# Substitutions in an antibody against early nodulin-like protein 7

The starting design was an antibody Fv set against a largely helical face of the phytocyanin domain of Arabidopsis thaliana early nodulin-like protein 7. All structures, and all judgments of how a change affected binding, were computed rather than measured.

Target: RDFKVGDEFGWRVPLQNDSAVYSHWASSNRFHIGDSLSFVYDKDSVMEVDKWGFYHCNGSDPITAFDNGNSTFDLDRPGLFYFISGSNQHCTSGQRLIVEVMH

Starting design: VH: QVQLVQSGAEVKKPGASVKVSCKAFGYTSTRYDIHWVRQAPGQGLEWVGWIDIYEGDTRYAQKFQGRVTMTRDTSISTAYMELSRLRSDDTAVYYCARHEEFNPDLLFEYWGQGTMVTVSS VL: DIQMTQSPSSVSASVGDRVTIACQASQSIFNALNWYQQRPGKAPQLLIYKATSLQSGVPSRFSGSGSGTDFTLTINSLQPEDFATYYCQQFFGNGDTFGGGTKLEIK

Co-folded model of the target and the binder:
């Protein structure tokens, strides 16, 4: 299955009163190997990073990065995947996502 | 109520090793991180390293690379820090501090009481 | 590597005074800064996270301000229990570094 990250909200800086929007979105879904994530955005970016990069909003050595406005990541293994906006300010403002992929 | 309880004070000679434990109480999740921070007498705080309790992954401050090993035993909710080839300037109080894995804000809300490690000849 | 410079290294003040403590990063860390209080013989305790957010249970006389490279911790109406050492901590770079600390002494 392909999941649109954030549903209709999309991938952008969270609203100030909903800085956990992506955590809530992830917790309301179940992810399995073979699923994919689609990030839809304007004038922004998305990076898959390791856990350290996620918590420090550090996109200097990403696993994969896109800035093309509509980016798809394959969930090809179980465990945790970490995503950030390549904008440090957007990431520290809550534009980041953890997903857990089930076995 | 979350609590971190550390092992007791240690006195070691130069060249020896020490292993400090940090046991977590009052928590139902195994998804958290432990950071180790030390403080030499009369000095400031110094970050030593980090361990992901669930996955076991570690990162160490460059100053400690090759001398520190962080491990855990999830069956007893305990993290460990082992520091080898001790020197007198390793004399410090060693703290463990906890961060929730799914909390995107990196903050140390819970700290252990500290473990004094004294290295003297 | 991000250097954290904290000033002053010590300050003496009276109960009821307003005290400010500064922390400067060698490069922008946006809002990735925490403040901790450490009373003598005790573990550090979190006061403020993300530069300005007050931790639950911390008195409202404490406040944080700043972003980028310059950050300030302010204590309004100093109380006797505020005698402690205060540390800033960055969590943006490769490793979580602390400032050198500010020792607050009550006159």
């Amino acid at each position: 299955r392909d999941f649109k990250v954030g549903d209709e909200f999309g991938w952008r800086v969270p609203l100030q009163n909903d800085s956990a929007v992506y955590s809530h979105w992830a917790s309301s879904n179940r992810f399995h190997i073979g699923d994919s994530l689609s990030f839809v955005y304007d004038k922004d970016s998305v990076m898959e990073v390791d856990k350290w990069g996620f918590y420090h909003c550090n996109g200097s050595d990403p696993i994969t990065a896109f800035d093309n406005g509509n980016s798809t990541f394959d969930l090809d293994r179980p465990g945790l995947f970490y995503f950030i906006s390549g904008s440090n300010q957007h990431c520290t403002s809550g534009q980041r996502l953890i997903v857990e992929v089930m076995h | 109520q979350v609590q971190l309880v550390q092992s007791g004070a240690e006195v070691k000679k130069p060249g020896a090793s020490v292993k400090v434990s940090c046991k977590a109480f009052g928590y139902t999740s195994t998804r958290y991180d432990i950071h180790w921070v030390r403080q030499a007498p009369g000095q400031g705080l110094e970050w030593v390293g980090w361990i992901d309790i669930y996955e076991g992954d570690t990162r160490y401050a460059q100053k400690f690379q090759g001398r520190v090993t962080m491990t855990r035993d999830t069956s007893i909710s305990t993290a460990y820090m082992e520091l080898s080839r001790l020197r007198s300037d390793d004399t410090a109080v060693y703290y463990c501090a906890r961060h929730e894995e799914f909390n995107p804000d990196l903050l140390f809300e819970y700290w252990g009481q500290g473990t004094m490690v004294t290295v003297s000849s | 590597d991000i250097q954290m410079t904290q000033s002053p290294s010590s300050v003496s003040a009276s109960v009821g005074d307003r005290v400010t403590i500064a922390c400067q990063a060698s490069q922008s860390i946006f809002n990735a800064l925490n403040w901790y209080q450490q009373r003598p013989g005790k573990a550090p305790q979190l006061l403020i996270y993300k530069a300005t957010s007050l931790q639950s249970g911390v008195p409202s006389r404490f406040s944080g301000s700043g972003s980028g490279t310059d950050f300030t911790l302010t204590i309004n109406s100093l109380q006797p229990e505020d005698f402690a050492t205060y540390y800033c901590q960055q969590f943006f770079g490769n490793g979580d570094t602390f400032g050198g600390g500010t020792k607050l002494e009550i006159k």

The prefixes H: and L: mark the heavy and light chains, each numbered sequentially; unprefixed residues belong to the target.

H:Asp33, H:Asp52 and H:Glu101 surrounded Lys51 with negative charge. Other salt bridges joined H:Arg31 to Glu100, H:Arg59 to Asp50 and H:Asp105 to Arg96. The heavy chain also packed against Trp52, Tyr55 and Leu80, while the light chain met His56, Asn58, Asn88 and Gln89.

## Trial 1: H:Phe102Asp and L:Phe30Leu

H:Phe102 in CDR-H3 grazed Tyr55 and Ile98, and L:Phe30 in CDR-L1 lay against Asn88 and Gln89. With these substitutions, predicted affinity held steady, and the starting design remained the incumbent. Aspartate found no stable partner and leucine kept both contacts, suggesting that neither ring was essential here.

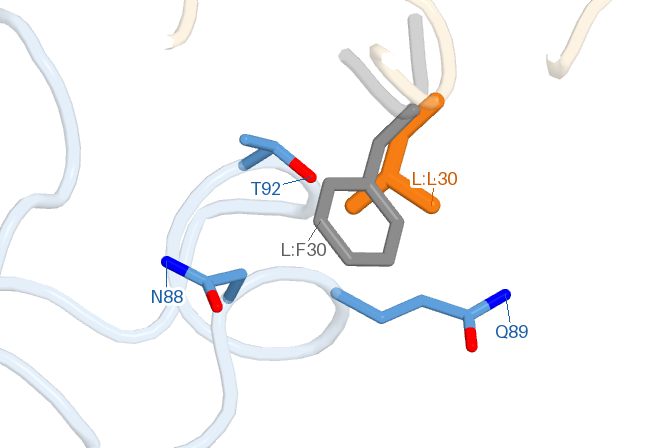
L:Phe30Leu, with the old side chain gray, the new one orange, and target Asn88, Gln89 and Thr92 blue. Here and below, any dashes link polar atoms that lie close in one sampled model; some don't hold up in repeat predictions, and the text doesn't count them.

## Trial 2: L:Asn31Leu

L:Asn31 in CDR-L1 only brushed Thr92. Grafting leucine onto the incumbent left its modelled grip about the same, and the substitution was dropped. Leucine made no lasting contact, so its hydrophobic surface probably went unused.

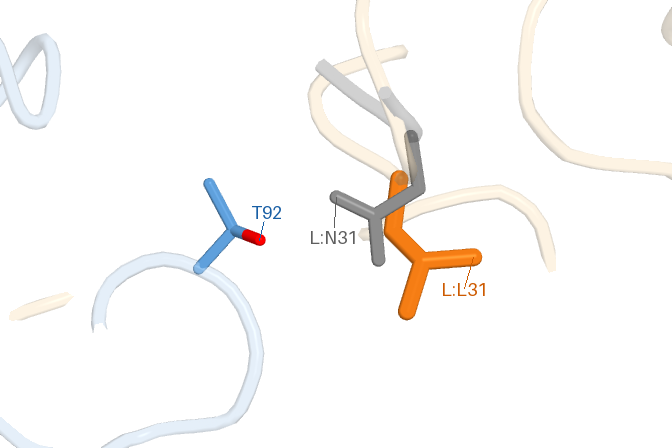
L:Asn31Leu beside target Thr92.

## Trial 3: L:Phe91Ser

L:Phe91 in CDR-L3 lightly touched Tyr55 and His56. For the serine variant, predicted affinity held steady, and the incumbent stayed. Serine touched the same pair just as lightly; new hydrogen bonds elsewhere, to Thr92 and Trp52, brought no evident benefit.

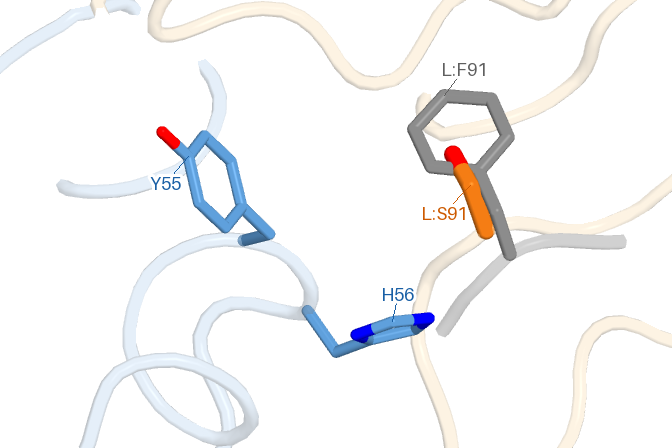
L:Phe91Ser beside target Tyr55 and His56.

## Trial 4: H:Arg59Leu and L:Phe30Thr

H:Arg59 in CDR-H2 paired with Asp50 and rested on Trp52, while L:Phe30 covered Asn88 and Gln89. Predicted engagement waned, and the pair was rejected. The variant could not be placed reliably, so blaming lost charge or packing would be conjecture.

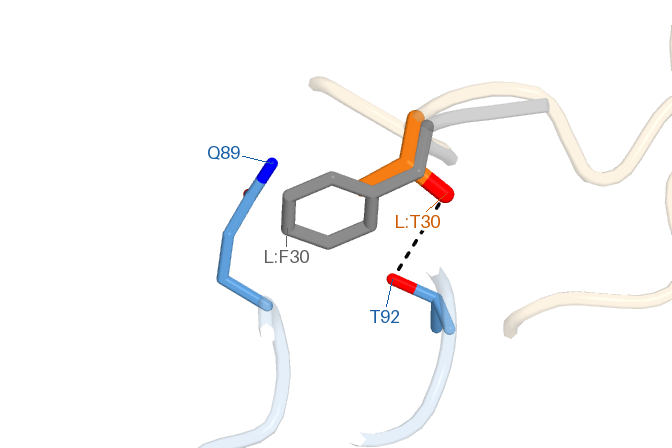
L:Phe30Thr near target Gln89 and Thr92, with the old binder overlaid on the new pose.

## Trial 5: L:Phe92Asn

L:Phe92 in CDR-L3 leaned on Asn88. Asparagine seemed not to matter for predicted binding and was not kept. It hydrogen-bonded to Asn88, perhaps offsetting the lost packing.

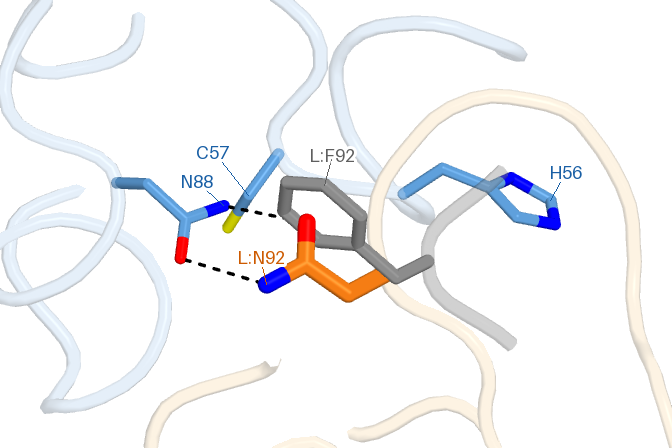
L:Phe92Asn with target His56, Cys57 and Asn88.

## Trial 6: L:Phe91Val

Valine replaced the ring that skimmed Tyr55 and His56. Through this substitution predicted affinity rose, giving a new incumbent. Valine itself only grazed His56, but H:Pro104 and H:Leu107 now met Tyr55, and H:His35 met Trp52. The gain may have come indirectly from this heavy-chain packing, despite some lost contacts elsewhere.

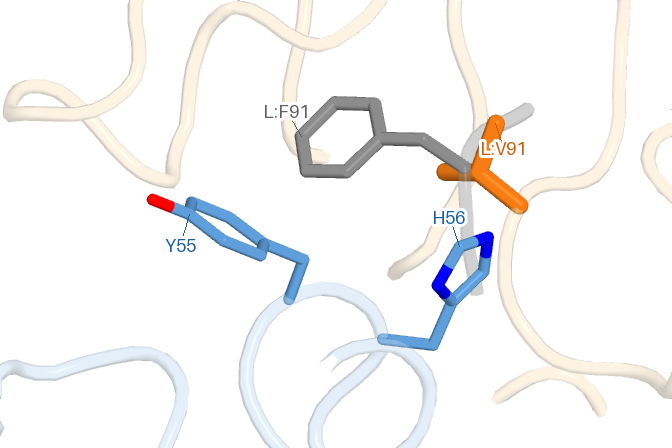
L:Phe91Val beside target Tyr55 and His56.

## Trial 7: H:Arg59Val

H:Arg59 still engaged Asp50 and Trp52. Grafting valine onto the incumbent greatly loosened its modelled grip, so arginine stayed. Valine retained contact with Trp52, but the salt bridge vanished, as did packing by H:His35 and H:Leu107. Arginine's reach and charge probably suited this site.

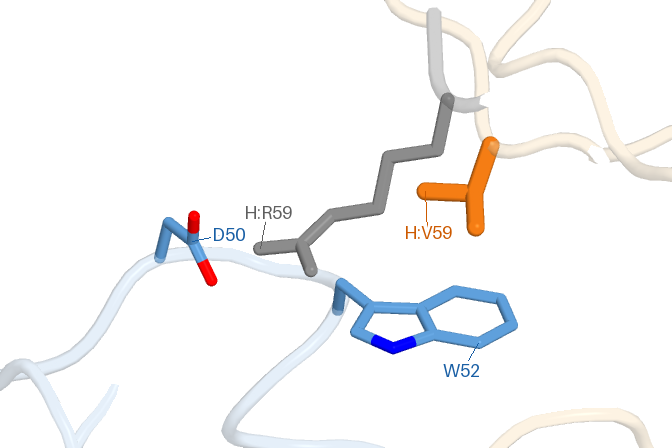
H:Arg59Val beside target Asp50 and Trp52.

## Trial 8: H:Glu101Asp and L:Asp96Lys

H:Glu101 in CDR-H3 paired with Lys51 and made a backbone hydrogen bond to Tyr55; L:Asp96 in CDR-L3 touched Trp52 and hydrogen-bonded to His56. For this variant, predicted affinity declined sharply, and it was discarded. The links to Lys51 and His56 survived, but the binder shifted and lost packing around Trp52. The shorter acid, the reversed charge or both could have been responsible.

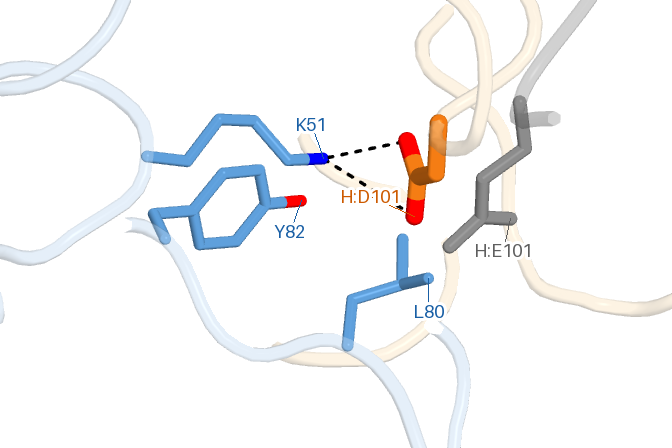
H:Glu101Asp with target Lys51, Leu80 and Tyr82, the old binder overlaid on the new pose.

## Trial 9: L:Phe92Gln

L:Phe92 now lay against Asn58 and made a backbone hydrogen bond to it. Predicted engagement by the glutamine variant waned, so phenylalanine stayed. The bond persisted without the packing, which this flexible amide apparently could not replace.

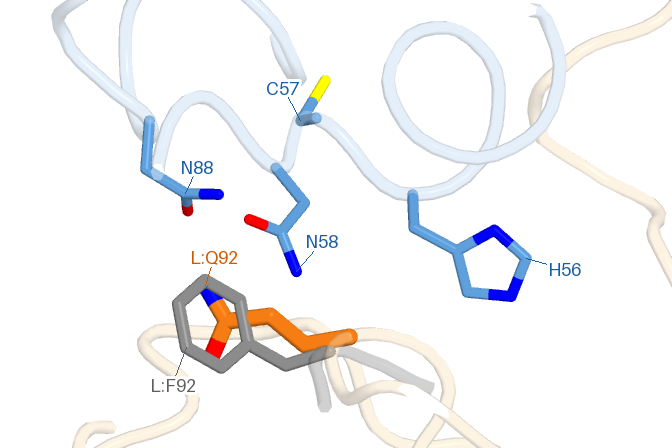
L:Phe92Gln with target His56, Cys57, Asn58 and Asn88.

## Trial 10: L:Gly93Gln and L:Gly95Phe

In CDR-L3, L:Gly93 made a backbone hydrogen bond to Trp52, which L:Gly95 brushed. The substitutions seemed to hurt predicted binding and were dropped. That bond disappeared, and neither side chain gained a firm contact. The loop may have needed glycine's conformational freedom at L:93.

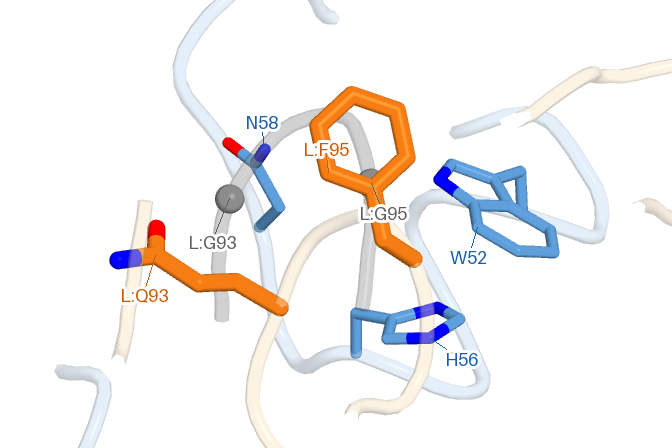
L:Gly93Gln and L:Gly95Phe with target Trp52, His56 and Asn58.

## Trial 11: H:Tyr32Asp and L:Val91Trp

H:Tyr32 in CDR-H1 scarcely reached Lys51, and L:Val91 scarcely reached His56. Through these substitutions predicted affinity rose, and both entered the incumbent. Aspartate had no stable partner, whereas tryptophan packed against Thr92 and Arg96. An indole stacks well with arginine, making it the likelier contributor, although neither change was tested alone.

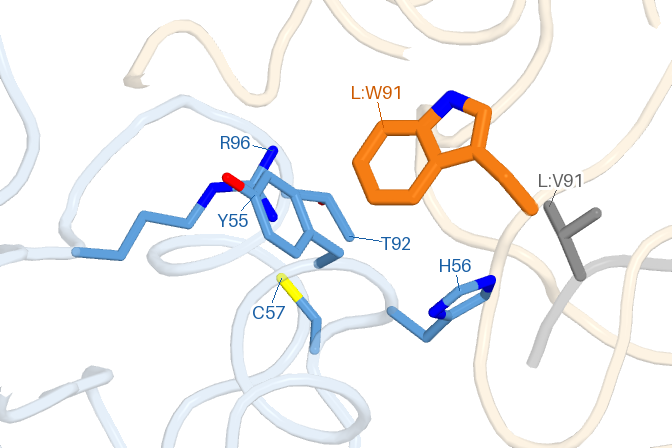
L:Val91Trp with target Tyr55, His56, Cys57, Thr92 and Arg96.

## Trial 12: H:Trp50Leu

H:Trp50 in CDR-H2 rested against Trp52. Grafting leucine onto the incumbent improved its modelled grip, and the substitution was carried forward. Leucine merely brushed Trp52, but L:Trp91 gained packing against Cys57 and a backbone hydrogen bond to His56. Removing bulk may have let the light chain settle differently.

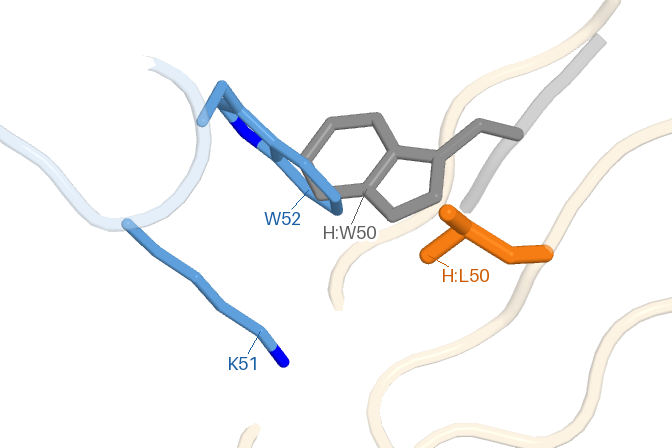
H:Trp50Leu beside target Lys51 and Trp52.

## Trial 13: L:Phe30Tyr and L:Trp91Val

L:Phe30 covered Asn88, Gln89 and Thr92, while L:Trp91 engaged His56, Cys57, Thr92 and Arg96. For this variant, predicted affinity declined, and the incumbent stood. Tyrosine preserved the ring's contacts, but valine only skimmed Tyr55 and His56, pointing to the missing indole as the probable cause.

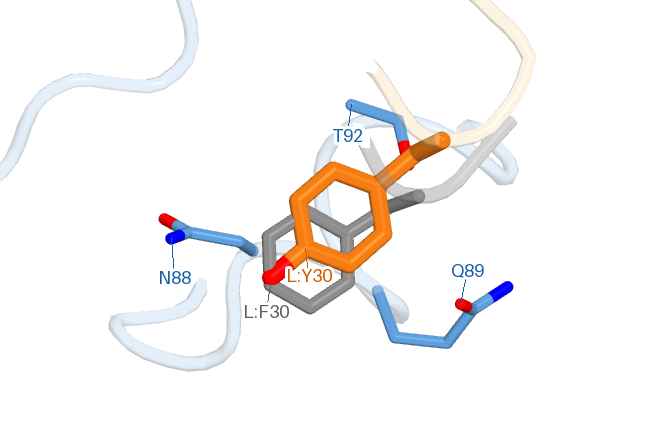
L:Phe30Tyr with target Asn88, Gln89 and Thr92.

## Trial 14: H:Asp52Tyr

H:Asp52 in CDR-H2 formed a salt bridge with Lys51. Predicted engagement by the tyrosine variant waned, so aspartate stayed. Tyrosine packed against Lys51 and Trp52, and H:Glu55 took up a bridge to Lys51, but these apparently could not replace the original carboxylate.

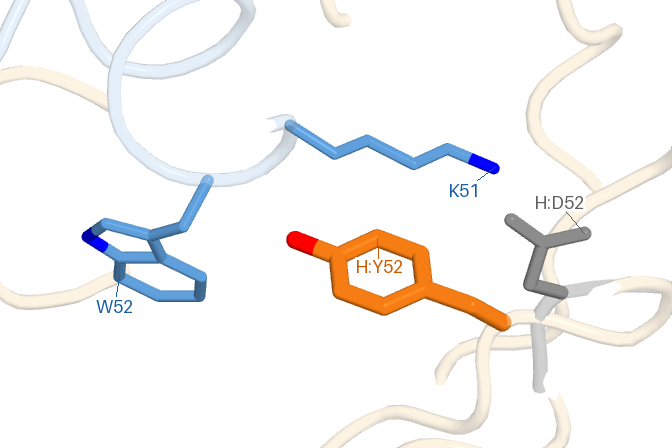
H:Asp52Tyr beside target Lys51 and Trp52.

## Trial 15: H:Arg31His and H:Arg59Trp

H:Arg31 in CDR-H1 touched Leu80 and paired with Glu100; H:Arg59 now simply rested on Trp52. The pair seemed to hurt predicted binding slightly and was set aside. Histidine kept Leu80 and hydrogen-bonded to Glu100, while tryptophan covered Lys51 and Trp52. These contacts may have cushioned the loss of the salt bridge.

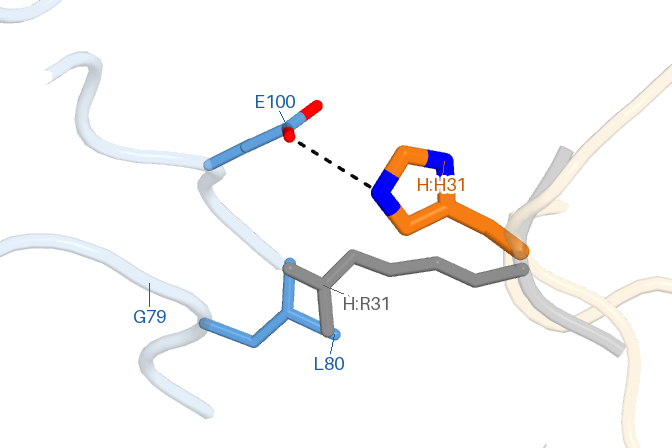
H:Arg31His with target Gly79, Leu80 and Glu100.

## Trial 16: L:Gly95Asp

L:Gly95 now grazed His56. With aspartate there, predicted affinity held steady, and the incumbent remained. Although neighbouring residues gained hydrogen bonds, aspartate stayed at the margin, which probably explains the tolerance.

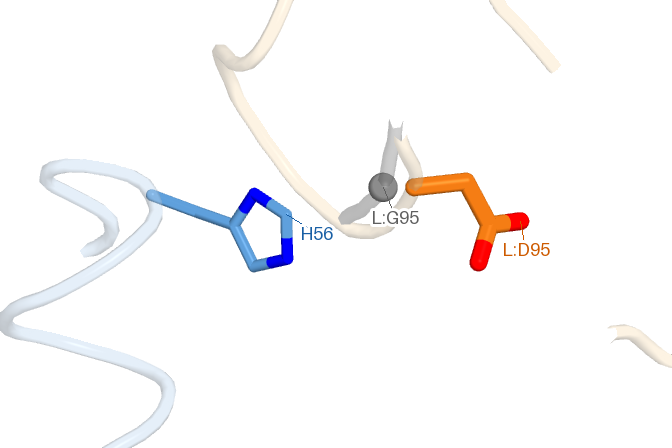
L:Gly95Asp beside target His56.

## Trial 17: H:Arg31Tyr and H:Phe102Leu

H:Arg31 still met Leu80 and Glu100. H:Phe102 by now lay across Leu80, Ile98 and Glu100, with a backbone hydrogen bond to Ser23. Grafting in both substitutions loosened the modelled grip, and neither was kept. Tyrosine packed without a salt bridge and leucine made only glancing contacts, so either could have contributed.

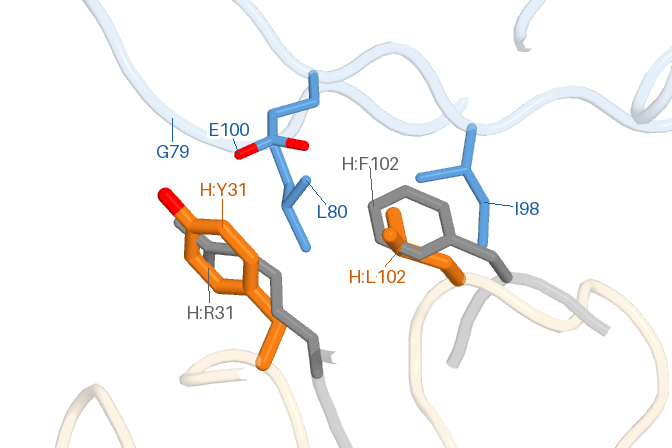
H:Phe102Leu and H:Arg31Tyr with target Gly79, Leu80, Ile98 and Glu100.

## Trial 18: H:Arg59Leu and H:Phe102Arg

H:Arg59 rested on Trp52, and H:Phe102 covered Leu80, Ile98 and Glu100. For this variant, predicted affinity declined steeply, and it was rejected. Leucine kept Trp52, while the new arginine traded the ring's packing for a bridge to Glu100. That was plausibly a poor exchange, though losing H:Arg59 may also have mattered.

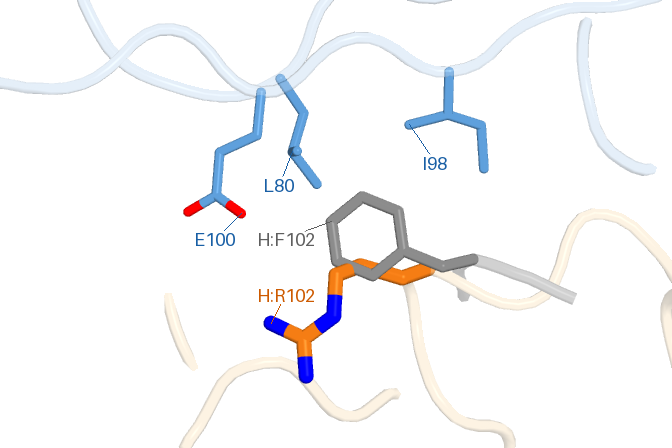
H:Phe102Arg with target Leu80, Ile98 and Glu100.

## The final design and the target's preferences

The best design came from trial 12. It carried H:Tyr32Asp, H:Trp50Leu and L:Phe91Trp, and was predicted to bind far better than the start, through a confidently modelled interface.

Final design: VH: QVQLVQSGAEVKKPGASVKVSCKAFGYTSTRDDIHWVRQAPGQGLEWVGLIDIYEGDTRYAQKFQGRVTMTRDTSISTAYMELSRLRSDDTAVYYCARHEEFNPDLLFEYWGQGTMVTVSS VL: DIQMTQSPSSVSASVGDRVTIACQASQSIFNALNWYQQRPGKAPQLLIYKATSLQSGVPSRFSGSGSGTDFTLTINSLQPEDFATYYCQQWFGNGDTFGGGTKLEIK

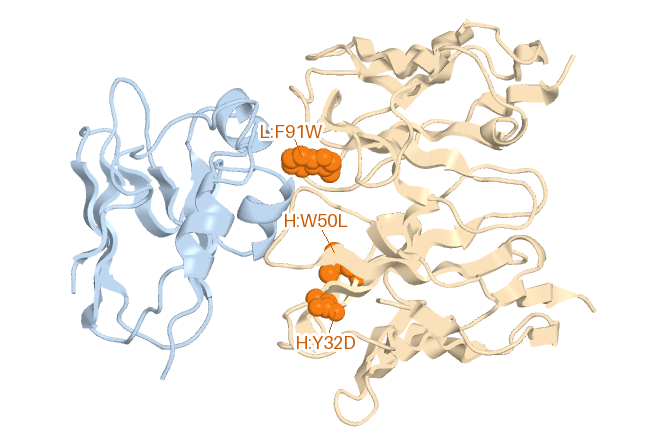
The final complex, with the target pale blue, the binder pale orange and the changed side chains as orange spheres.

The predictions favor matched charges: acids at H:33, H:52 and H:101 around Lys51, aspartate at H:105 facing Arg96, and arginine at H:31 facing Glu100. They also favor arginine at H:59 against Trp52, even though its salt bridge was absent from the final model.

For packing, they favor tryptophan at L:91 against Cys57, Thr92 and Arg96, phenylalanine at H:102 over Leu80 and Ile98, and leucine rather than tryptophan at H:50. Phenylalanines at L:30 and L:92 cover Asn88 and Thr92, although leucine and asparagine, respectively, were tolerated early on.

They argue against replacing H:Arg59 with an aliphatic residue or trading H:Asp52 for a ring. Less certainly, because the changes came in pairs, they discourage shortening H:Glu101, reversing the charge at L:96 and adding a side chain at L:93.